# Mutating a helical minibinder against a putative quinol monooxygenase

The target is a putative quinol monooxygenase from Actinomycetes, and the sequence used here may be one domain of the protein. Its binding site is a largely helical surface where nonpolar side chains lie among charged ones. The binder is a helical miniprotein of 63 residues.

Target sequence: MPELAIWATLKVLPGQQEAAEKFFAFSREVLDSEPGTTSFFAVKIDDETYGIFDTFTDEEALKAHIDGPSGKEAVAGRVGTIFVGPPVITNSVVIERGSEGLRS

Starting binder: MTKREVIKIIFDGLLDIYLEFDIDEETEEEIKEFLKEAKELSPEELLKIGEELIEELRKKYAR

Structure prediction before any mutation:
Amino acid sequence: MPELAIWATLKVLPGQQEAAEKFFAFSREVLDSEPGTTSFFAVKIDDETYGIFDTFTDEEALKAHIDGPSGKEAVAGRVGTIFVGPPVITNSVVIERGSEGLRS
Amino acid sequence: MTKREVIKIIFDGLLDIYLEFDIDEETEEEIKEFLKEAKELSPEELLKIGEELIEELRKKYAR
Repeated sequence: MPELAIWATLKVLPGQQEAAEKFFAFSREVLDSEPGTTSFFAVKIDDETYGIFDTFTDEEALKAHIDGPSGKEAVAGRVGTIFVGPPVITNSVVIERGSEGLRS
Repeated sequence: MTKREVIKIIFDGLLDIYLEFDIDEETEEEIKEFLKEAKELSPEELLKIGEELIEELRKKYAR
């Protein structure tokens, strides 16, 4: 069964980049204990925009993440203080994943 | 309260401390250890221990 994925884009208020990065670091700590979350990437796109790419084993795992303590509600609670608005989320399916032996 | 509801309350409170203060490495490790243990706690234990940790950290940093 193919992995499911979420692409999320978050706009960050001016001067709140450090807070956003702390938010994502805390999210990673929480996600380390979610058994169905297989990958987590938080990236800086530019000074106003961050991206999250998560992968999950199945629909059950994806739903558990969205409804979990580091999901959509955690971001909503920080709109107006860290984030400009709710995340822009696109659901997708993983069709290719790099094999072992990626360059190091 | 359910364990899910307690988790949301406590983790949100810890996130606020993480965001509001310049926490030191000792505090970061204490929070990390608590997050690891939280899965094994009953809702009642999680609420009690989590609220005590949040209160302790707010006293430490709220000056």

All structures and outcomes below are computed, and none has been tested at the bench.

At the start, the binder's first helix lays nonpolar side chains against target Phe23, Phe26, Val30 and Pro69, while its aspartates pair with target Arg78. Its second helix reaches target Glu29 and Ser33. Each design mutates the running best, initially the starting binder, and is compared with it. Mutated residues always belong to the binder.

## Design 1: tyrosine in place of Phe11, valine in place of Leu15

In the first helix, Phe11 rests on target Val30 and Pro69, and Leu15 on target Phe23, Phe26 and Arg78. The predicted verdict on this pair is that binding holds steady, so the starting binder stays.

Tyr11 keeps the old ring's contacts and adds target Phe26, while the shorter Val15 loses target Phe23. Both changes may be mild, or one may offset the other.

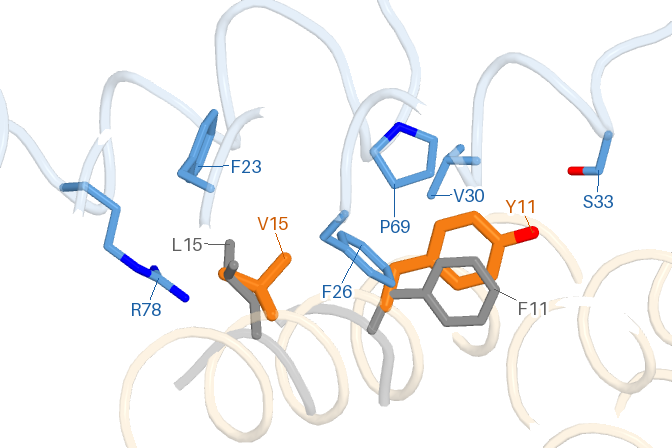
Tyr11 and Val15 near target Phe23, Phe26, Val30 and Pro69, with old side chains gray, new ones orange and target residues blue. In every panel, a dashed line is a polar contact in that particular model; the description keeps to bonds found in a majority of the models.

## Design 2: glutamate in place of Asp12, lysine in place of Leu19

Asp12 forms a salt bridge with target Arg78, and Leu19 nestles against target Ala19, Phe23, Arg78 and Ile82. Introducing these mutations is predicted to lower binding sharply, and both are dropped.

The binder's placement becomes too uncertain to read contacts from. A positive charge in a mostly nonpolar patch beside an arginine is a plausible cause, though the longer acid may contribute.

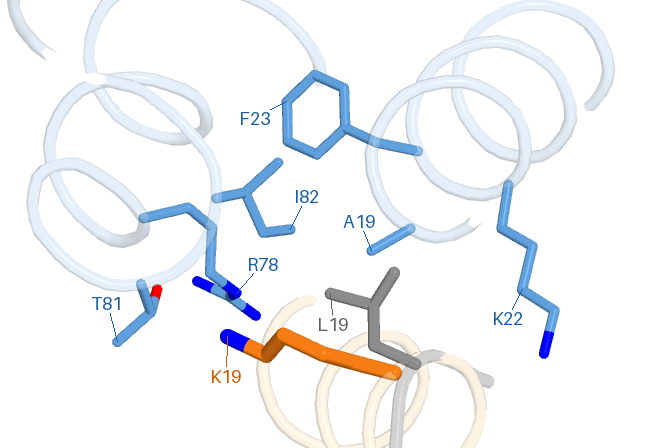
Lysine in place of Leu19, overlaid on the earlier design's pose, near target Ala19, Phe23, Arg78 and Ile82.

## Design 3: lysine in place of Arg4, isoleucine in place of Leu19

Arg4 only grazes target Asp67, while Leu19 occupies the patch just described. This design probably binds more tightly, by prediction, and becomes the running best with both mutations.

Lys4 makes no lasting contact. Ile19 keeps target Ala19, Phe23 and Ile82 but leaves Arg78. Its branched shape may suit the patch, although the contacts do not clearly explain the gain.

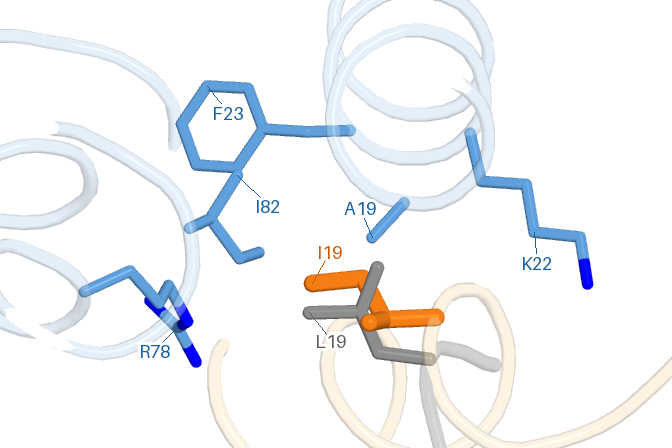
Isoleucine in place of Leu19, near target Ala19, Phe23, Arg78 and Ile82.

## Design 4: tyrosine in place of Phe21, alanine in place of Leu46, glutamate in place of Ala62

Phe21, in a loop, has a backbone hydrogen bond with target Lys22; Leu46 and Ala62 have no regular target partner. The computed verdict is weaker binding, and the mutations are discarded.

Tyr21 merely brushes target Lys22, and contacts shift elsewhere, with binder Leu35 leaving target Glu29. The lost hydrogen bond may matter, or trimming Leu46 in the third helix may disturb the binder's own packing.

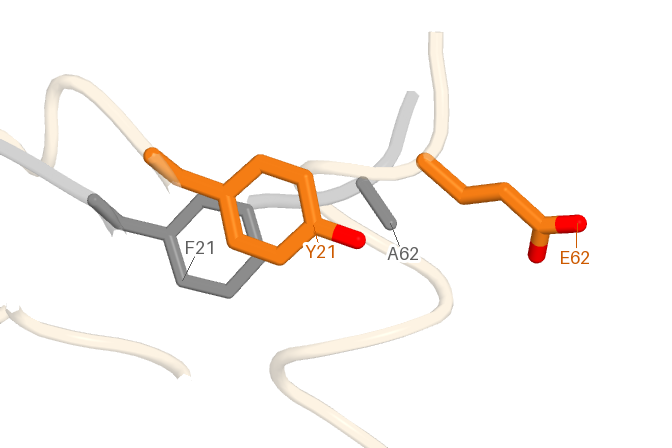
Tyrosine in place of Phe21 and glutamate in place of Ala62, with no target residue near enough to draw.

## Design 5: phenylalanine in place of Leu14, glycine in place of Leu35

Leu14 lies against target Phe26, and Leu35, in the second helix, against target Glu29. Introducing the pair is expected to lower binding, so neither is kept.

Phe14 still meets target Phe26, but Gly35 only skims target Ser33, and binder Ile19 loses target Ile82. Glycine removes a packing side chain and tends to destabilize helices, making it a likely, though unproven, cause.

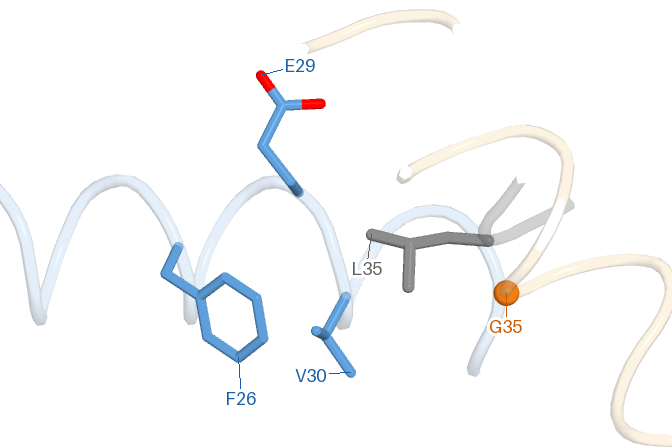
Glycine in place of Leu35, near target Phe26, Glu29 and Val30.

## Design 6: glutamate in place of Asp16, leucine in place of Tyr18, serine in place of Leu35

Asp16 pairs with target Arg78. Tyr18 covers target Ala25, Phe26 and Glu29 and hydrogen-bonds to the last, which Leu35 also touches. The prediction marks this design as probably far looser than the running best, and it is set aside.

No reliable binding arrangement emerges. Shrinking two side chains around target Glu29 may remove too much packing, but the altered acid could share the blame.

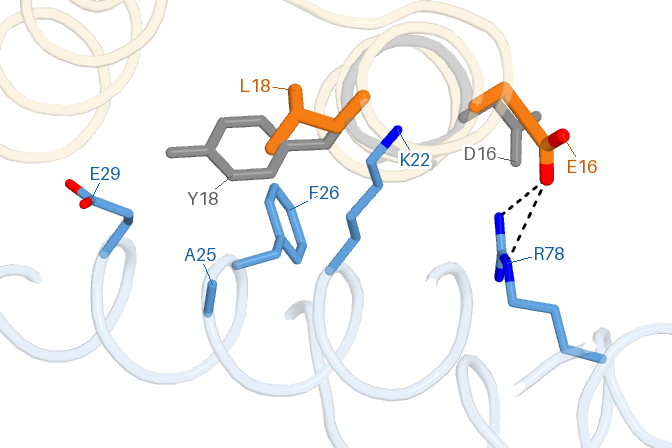
Leucine in place of Tyr18 and glutamate in place of Asp16, near target Ala25, Phe26, Glu29 and Arg78.

## Design 7: threonine in place of Asp24, arginine in place of Lys32, isoleucine in place of Leu35

Asp24 sits in a loop without a steady target contact. Lys32 is near the like charge of target Arg28, and Leu35 touches target Glu29. The modelled verdict is improved binding, and all three mutations enter the running best.

Arg32 remains near target Arg28 but now packs against target Glu29 and forms a salt bridge with it. Ile35 reaches target Phe26 and Val30 as well as Glu29, and binder Lys8 gains a salt bridge to target Glu73. Thr24 stays clear of the target. Charge pairing and broader packing could both contribute.

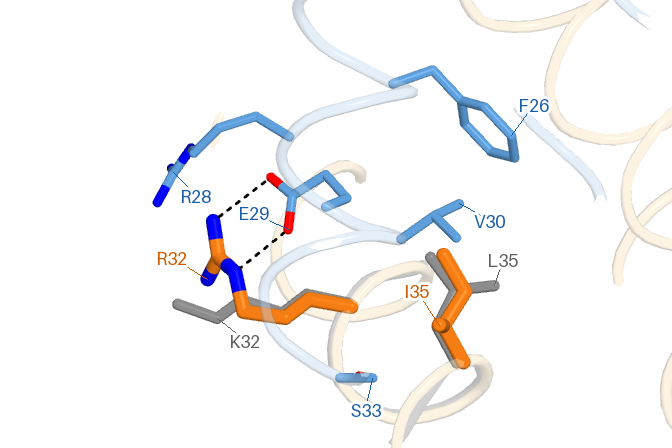
Isoleucine in place of Leu35 and arginine in place of Lys32, near target Phe26, Arg28, Glu29 and Val30.

## Design 8: lysine in place of Leu15

Leu15 sits centrally, against target Phe23, Phe26 and Arg78. Introducing lysine is predicted to cut binding severely, so leucine stays.

Lys15 retains those neighbors and even hydrogen-bonds to the backbone of target Pro69. However, it brings a positive charge among aromatic rings and close to target Arg78. Repulsion and the cost of shedding water probably outweigh the new bond.

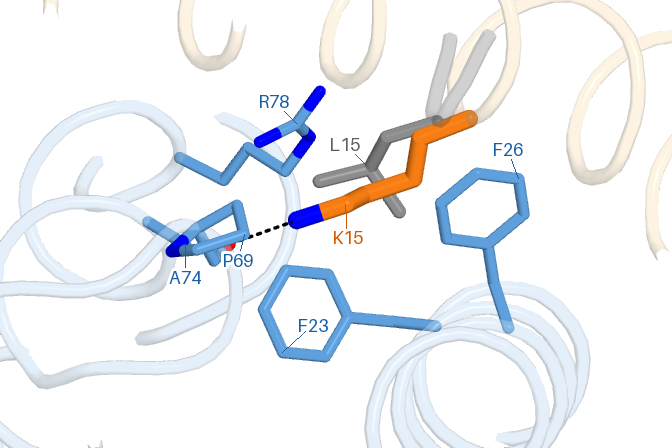
Lysine in place of Leu15, near target Phe23, Phe26, Pro69 and Arg78.

## Design 9: threonine in place of Ile19, leucine in place of Arg32

Ile19 contacts target Ala19 and Ile82, and Arg32 holds its salt bridge to target Glu29. This design is computed to be probably looser than the running best and is not retained.

Thr19 touches target Lys22, Phe23 and Ile82 but loses Ala19. Leu32 still leans on target Glu29 without pairing with its charge, and binder Asp22 loses a salt bridge to target Lys22. Either the missing charge pairs or a hydroxyl in a nonpolar patch could explain the decline.

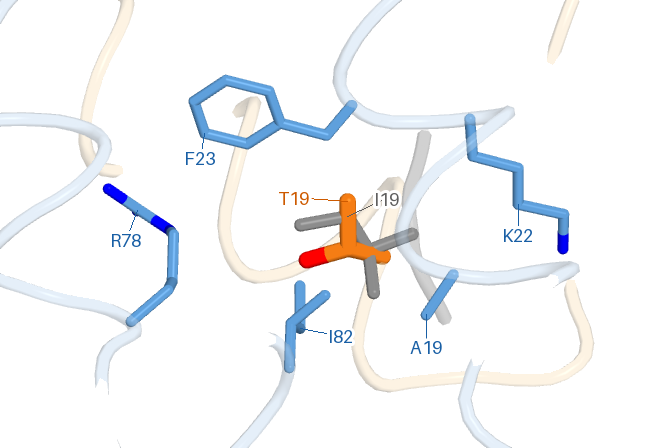
Threonine in place of Ile19, near target Ala19, Lys22, Phe23 and Ile82.

## Design 10: tryptophan in place of Tyr18

In the running best, Tyr18 rests on target Ala25 and Phe26. The predicted verdict on tryptophan is improved binding, and this design becomes the running best.

Trp18 spans target Lys22, Ala25, Phe26 and Glu29 and hydrogen-bonds to the backbone of Lys22. Next door, binder Ile19 gains contacts with target Lys22 and Phe23. The larger ring system probably covers this helix face more fully while offering its NH as a hydrogen bond donor.

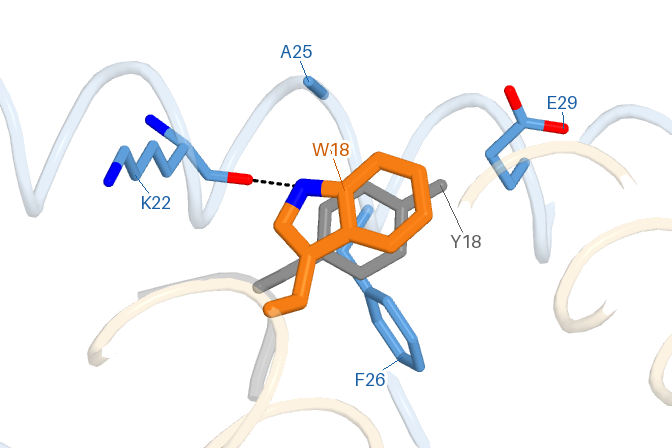
Tryptophan in place of Tyr18, near target Lys22, Ala25, Phe26 and Glu29.

## Design 11: leucine in place of Asp16, serine in place of Ile19, serine in place of Lys39

Asp16 pairs with target Arg78, Ile19 touches target Ala19, Lys22, Phe23 and Ile82, and Lys39 hydrogen-bonds to the backbone of target Ser33. Introducing these mutations is expected to lower binding greatly, and they are dropped.

Leu16 scarcely meets target Arg78, Ser19 only brushes target Lys22, and Ser39 loses contact. A salt bridge, nonpolar packing and a hydrogen bond vanish together, so their separate costs are unknown.

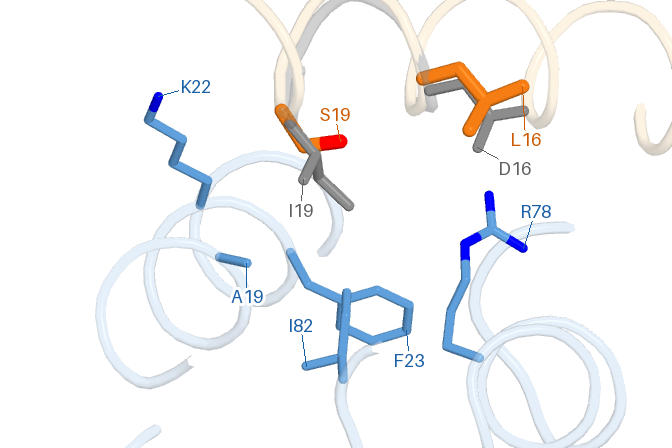
Serine in place of Ile19 and leucine in place of Asp16, near target Ala19, Phe23, Arg78 and Ile82.

## Design 12: alanine in place of Pro43

Pro43, in the third helix, has no persistent target contact. The modelled binding is probably indistinguishable from that of the running best, which keeps its proline.

Ala43 also stays off the interface, which likely explains the indifference.

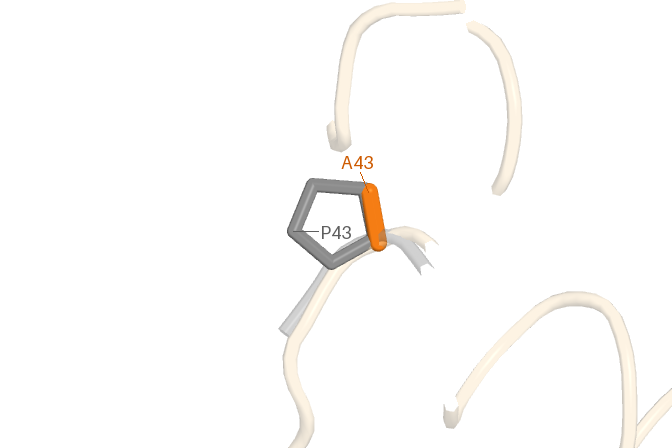
Alanine in place of Pro43, with no target residue within drawing range.

## Design 13: alanine in place of Phe11

Phe11 lies across target Val30 and Pro69. The computed verdict on alanine is much weaker binding, so phenylalanine remains.

Ala11 reaches only target Pro69, and binder Ile35 loses target Phe26. A methyl group presumably leaves a gap where the ring was. Together with the tolerated tyrosine of design 1, this suggests a need for bulk.

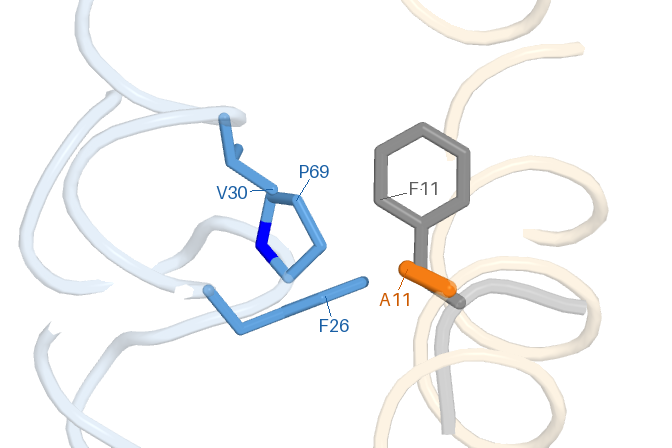
Alanine in place of Phe11, near target Phe26, Val30 and Pro69.

## Design 14: valine in place of Ile19

Ile19 packs against target Ala19, Lys22, Phe23 and Ile82. Introducing valine is predicted to leave binding intact, and the running best is unchanged.

Val19 gives up target Ile82 but keeps the other contacts, including a backbone hydrogen bond with target Lys22. Nonpolar character seems to matter more here than the last carbon of reach.

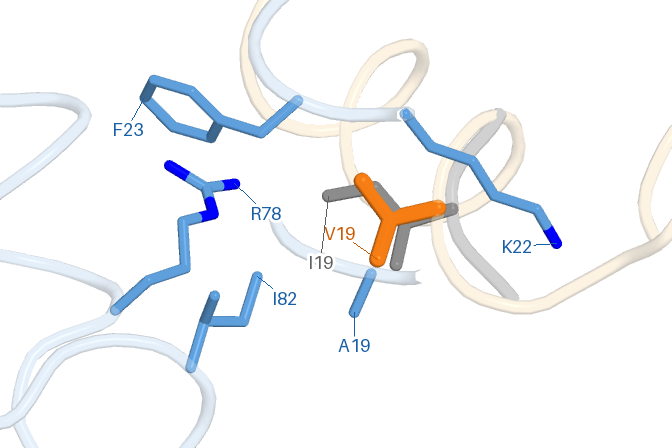
Valine in place of Ile19, near target Ala19, Lys22, Phe23 and Ile82.

## Design 15: leucine in place of Ile23, serine in place of Thr24

Neither loop residue regularly touches the target. By prediction, this design probably binds much like the running best, and it is not adopted.

The replacements make no steady contact either, and their similar chemistry likely preserves the loop.

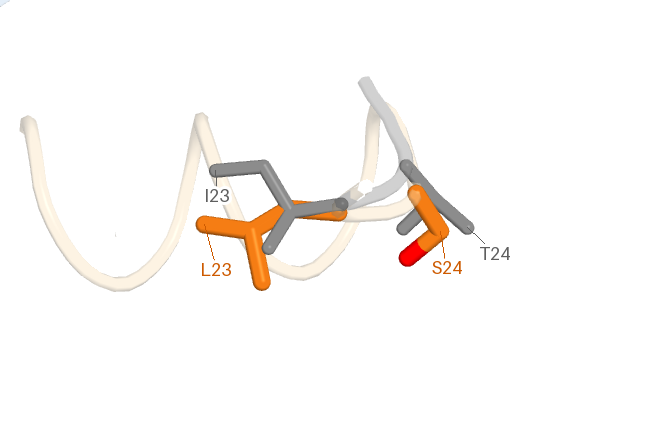
Leucine in place of Ile23 and serine in place of Thr24, with no target residue close enough to show.

## Design 16: serine in place of Lys8, leucine in place of Phe11, threonine in place of Asp12

Lys8 leans on target Glu73, Phe11 on target Val30 and Pro69, and Asp12 holds target Arg78 by a salt bridge and a backbone hydrogen bond. The predicted verdict is far weaker binding, and all three mutations are discarded.

Ser8 loses contact, and Thr12 hardly reaches target Arg78. Leu11, like alanine before it, misses target Val30. That fits a preference for an aromatic ring, though the lost charges could matter as much.

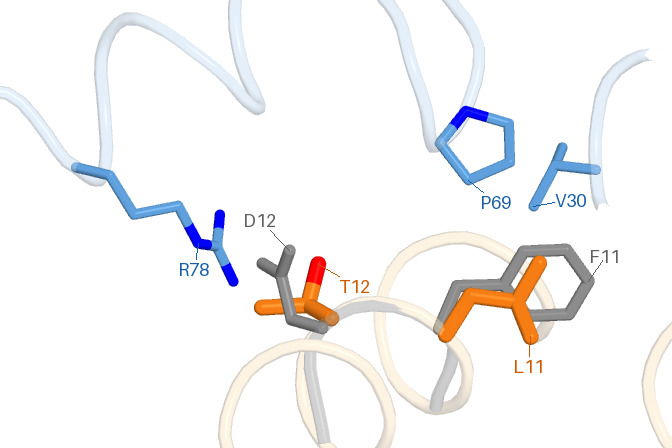
Leucine in place of Phe11 and threonine in place of Asp12, near target Val30, Pro69 and Arg78.

## Design 17: lysine in place of Ile35

Ile35 sits against target Phe26, Glu29 and Val30. Introducing lysine is expected to lower binding steeply, so isoleucine stays.

Lys35 keeps target Val30 but leaves Phe26 and Glu29 for Pro69 and Ser33, hydrogen-bonding to the serine. Binder Ile7 and Arg32 also lose packing contacts. The charged chain apparently seeks a polar partner and abandons the surface that isoleucine covered.

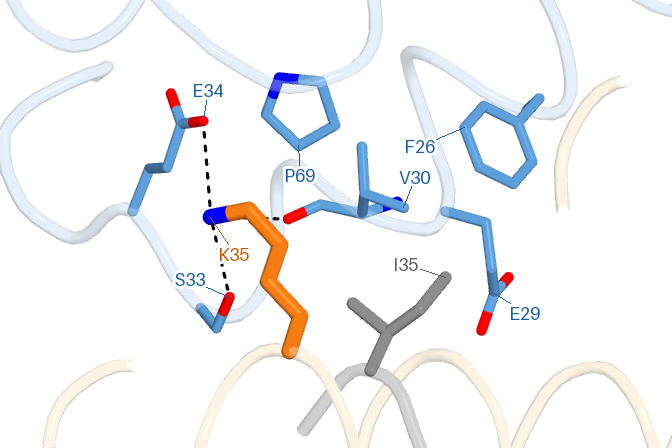
Lysine in place of Ile35, near target Phe26, Glu29, Val30, Ser33 and Pro69.

## Design 18: leucine in place of Ile31

Ile31, in the second helix, makes only glancing contact with target Phe26. The prediction marks leucine as probably far looser than the running best, and isoleucine is kept.

The variant has no dependable position on the target. So slight a contact does not explain the loss; the different branching may upset packing between the binder's helices.

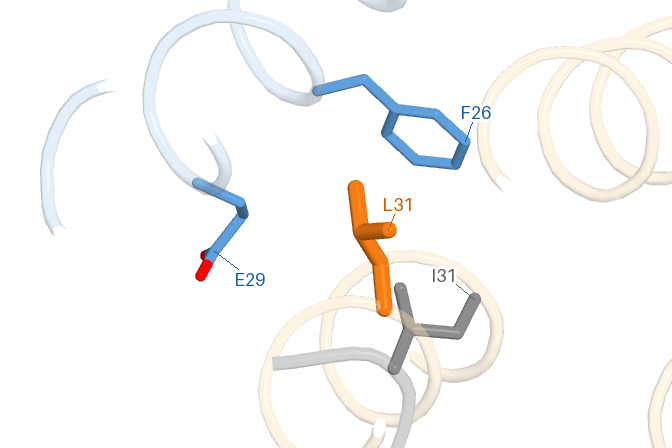
Leucine in place of Ile31, near target Phe26 and Glu29.

## Design 19: glutamate in place of Asp22

Asp22, in a loop, just reaches target Lys22. The computed verdict is steady binding, and aspartate remains.

Glu22 forms a salt bridge with target Lys22 but also approaches the like charge of target Glu18. Attraction and repulsion may roughly cancel.

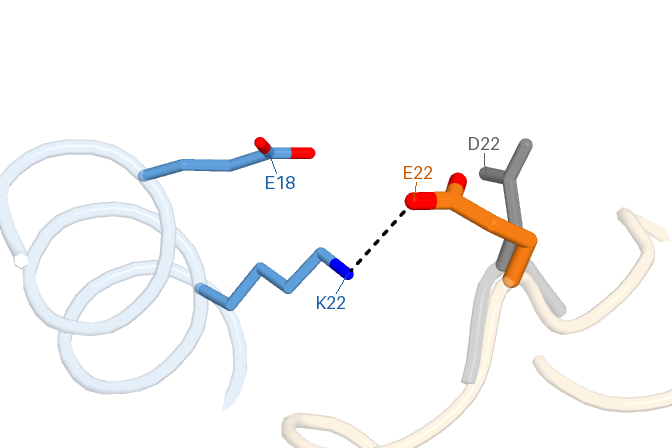
Glutamate in place of Asp22, near target Glu18 and Lys22.

## The resulting binder and what the target wants

The best overall is design 10, which carries Lys4, Trp18, Ile19, Thr24, Arg32 and Ile35. It is predicted to bind far better than the starting binder, with a confidently modelled interface.

Final binder: MTKKEVIKIIFDGLLDIWIEFDITEETEEEIREFIKEAKELSPEELLKIGEELIEELRKKYAR

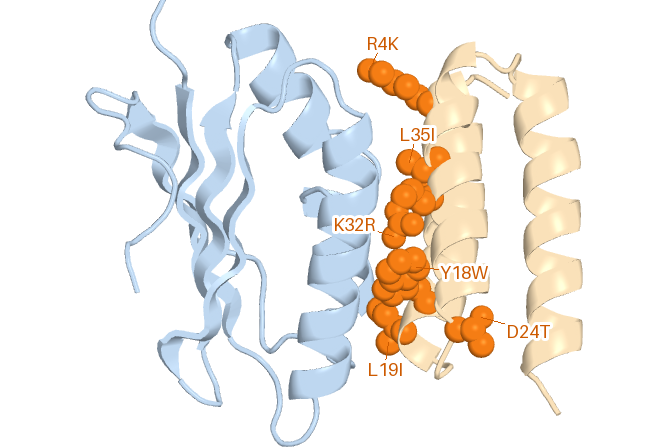
The whole final complex, with the target pale blue, the binder pale orange and side chains that differ from the start as orange spheres.

The predictions favor a nonpolar center over target Phe23, Phe26, Val30 and Pro69. On the binder, that means an aromatic ring at 11, leucines at 14 and 15, and isoleucine at 35. They favor tryptophan at 18, the only gain traced to a single mutation, and isoleucine or valine at 19, facing target Ala19 and Phe23.

Around that center, the favored design matches the target's polar groups: binder Asp12 and Asp16 face target Arg78, Arg32 faces target Glu29, and Lys39 meets the backbone of target Ser33. These positions changed only alongside others, so their individual worth is less certain.

The predictions argue against lysine at binder positions 15 and 35, alanine at 11 and leucine at 31, and more tentatively against polar side chains at 19. In the losing designs with lysine at 15 or 35, a new hydrogen bond does not make up for placing a charge in the nonpolar center.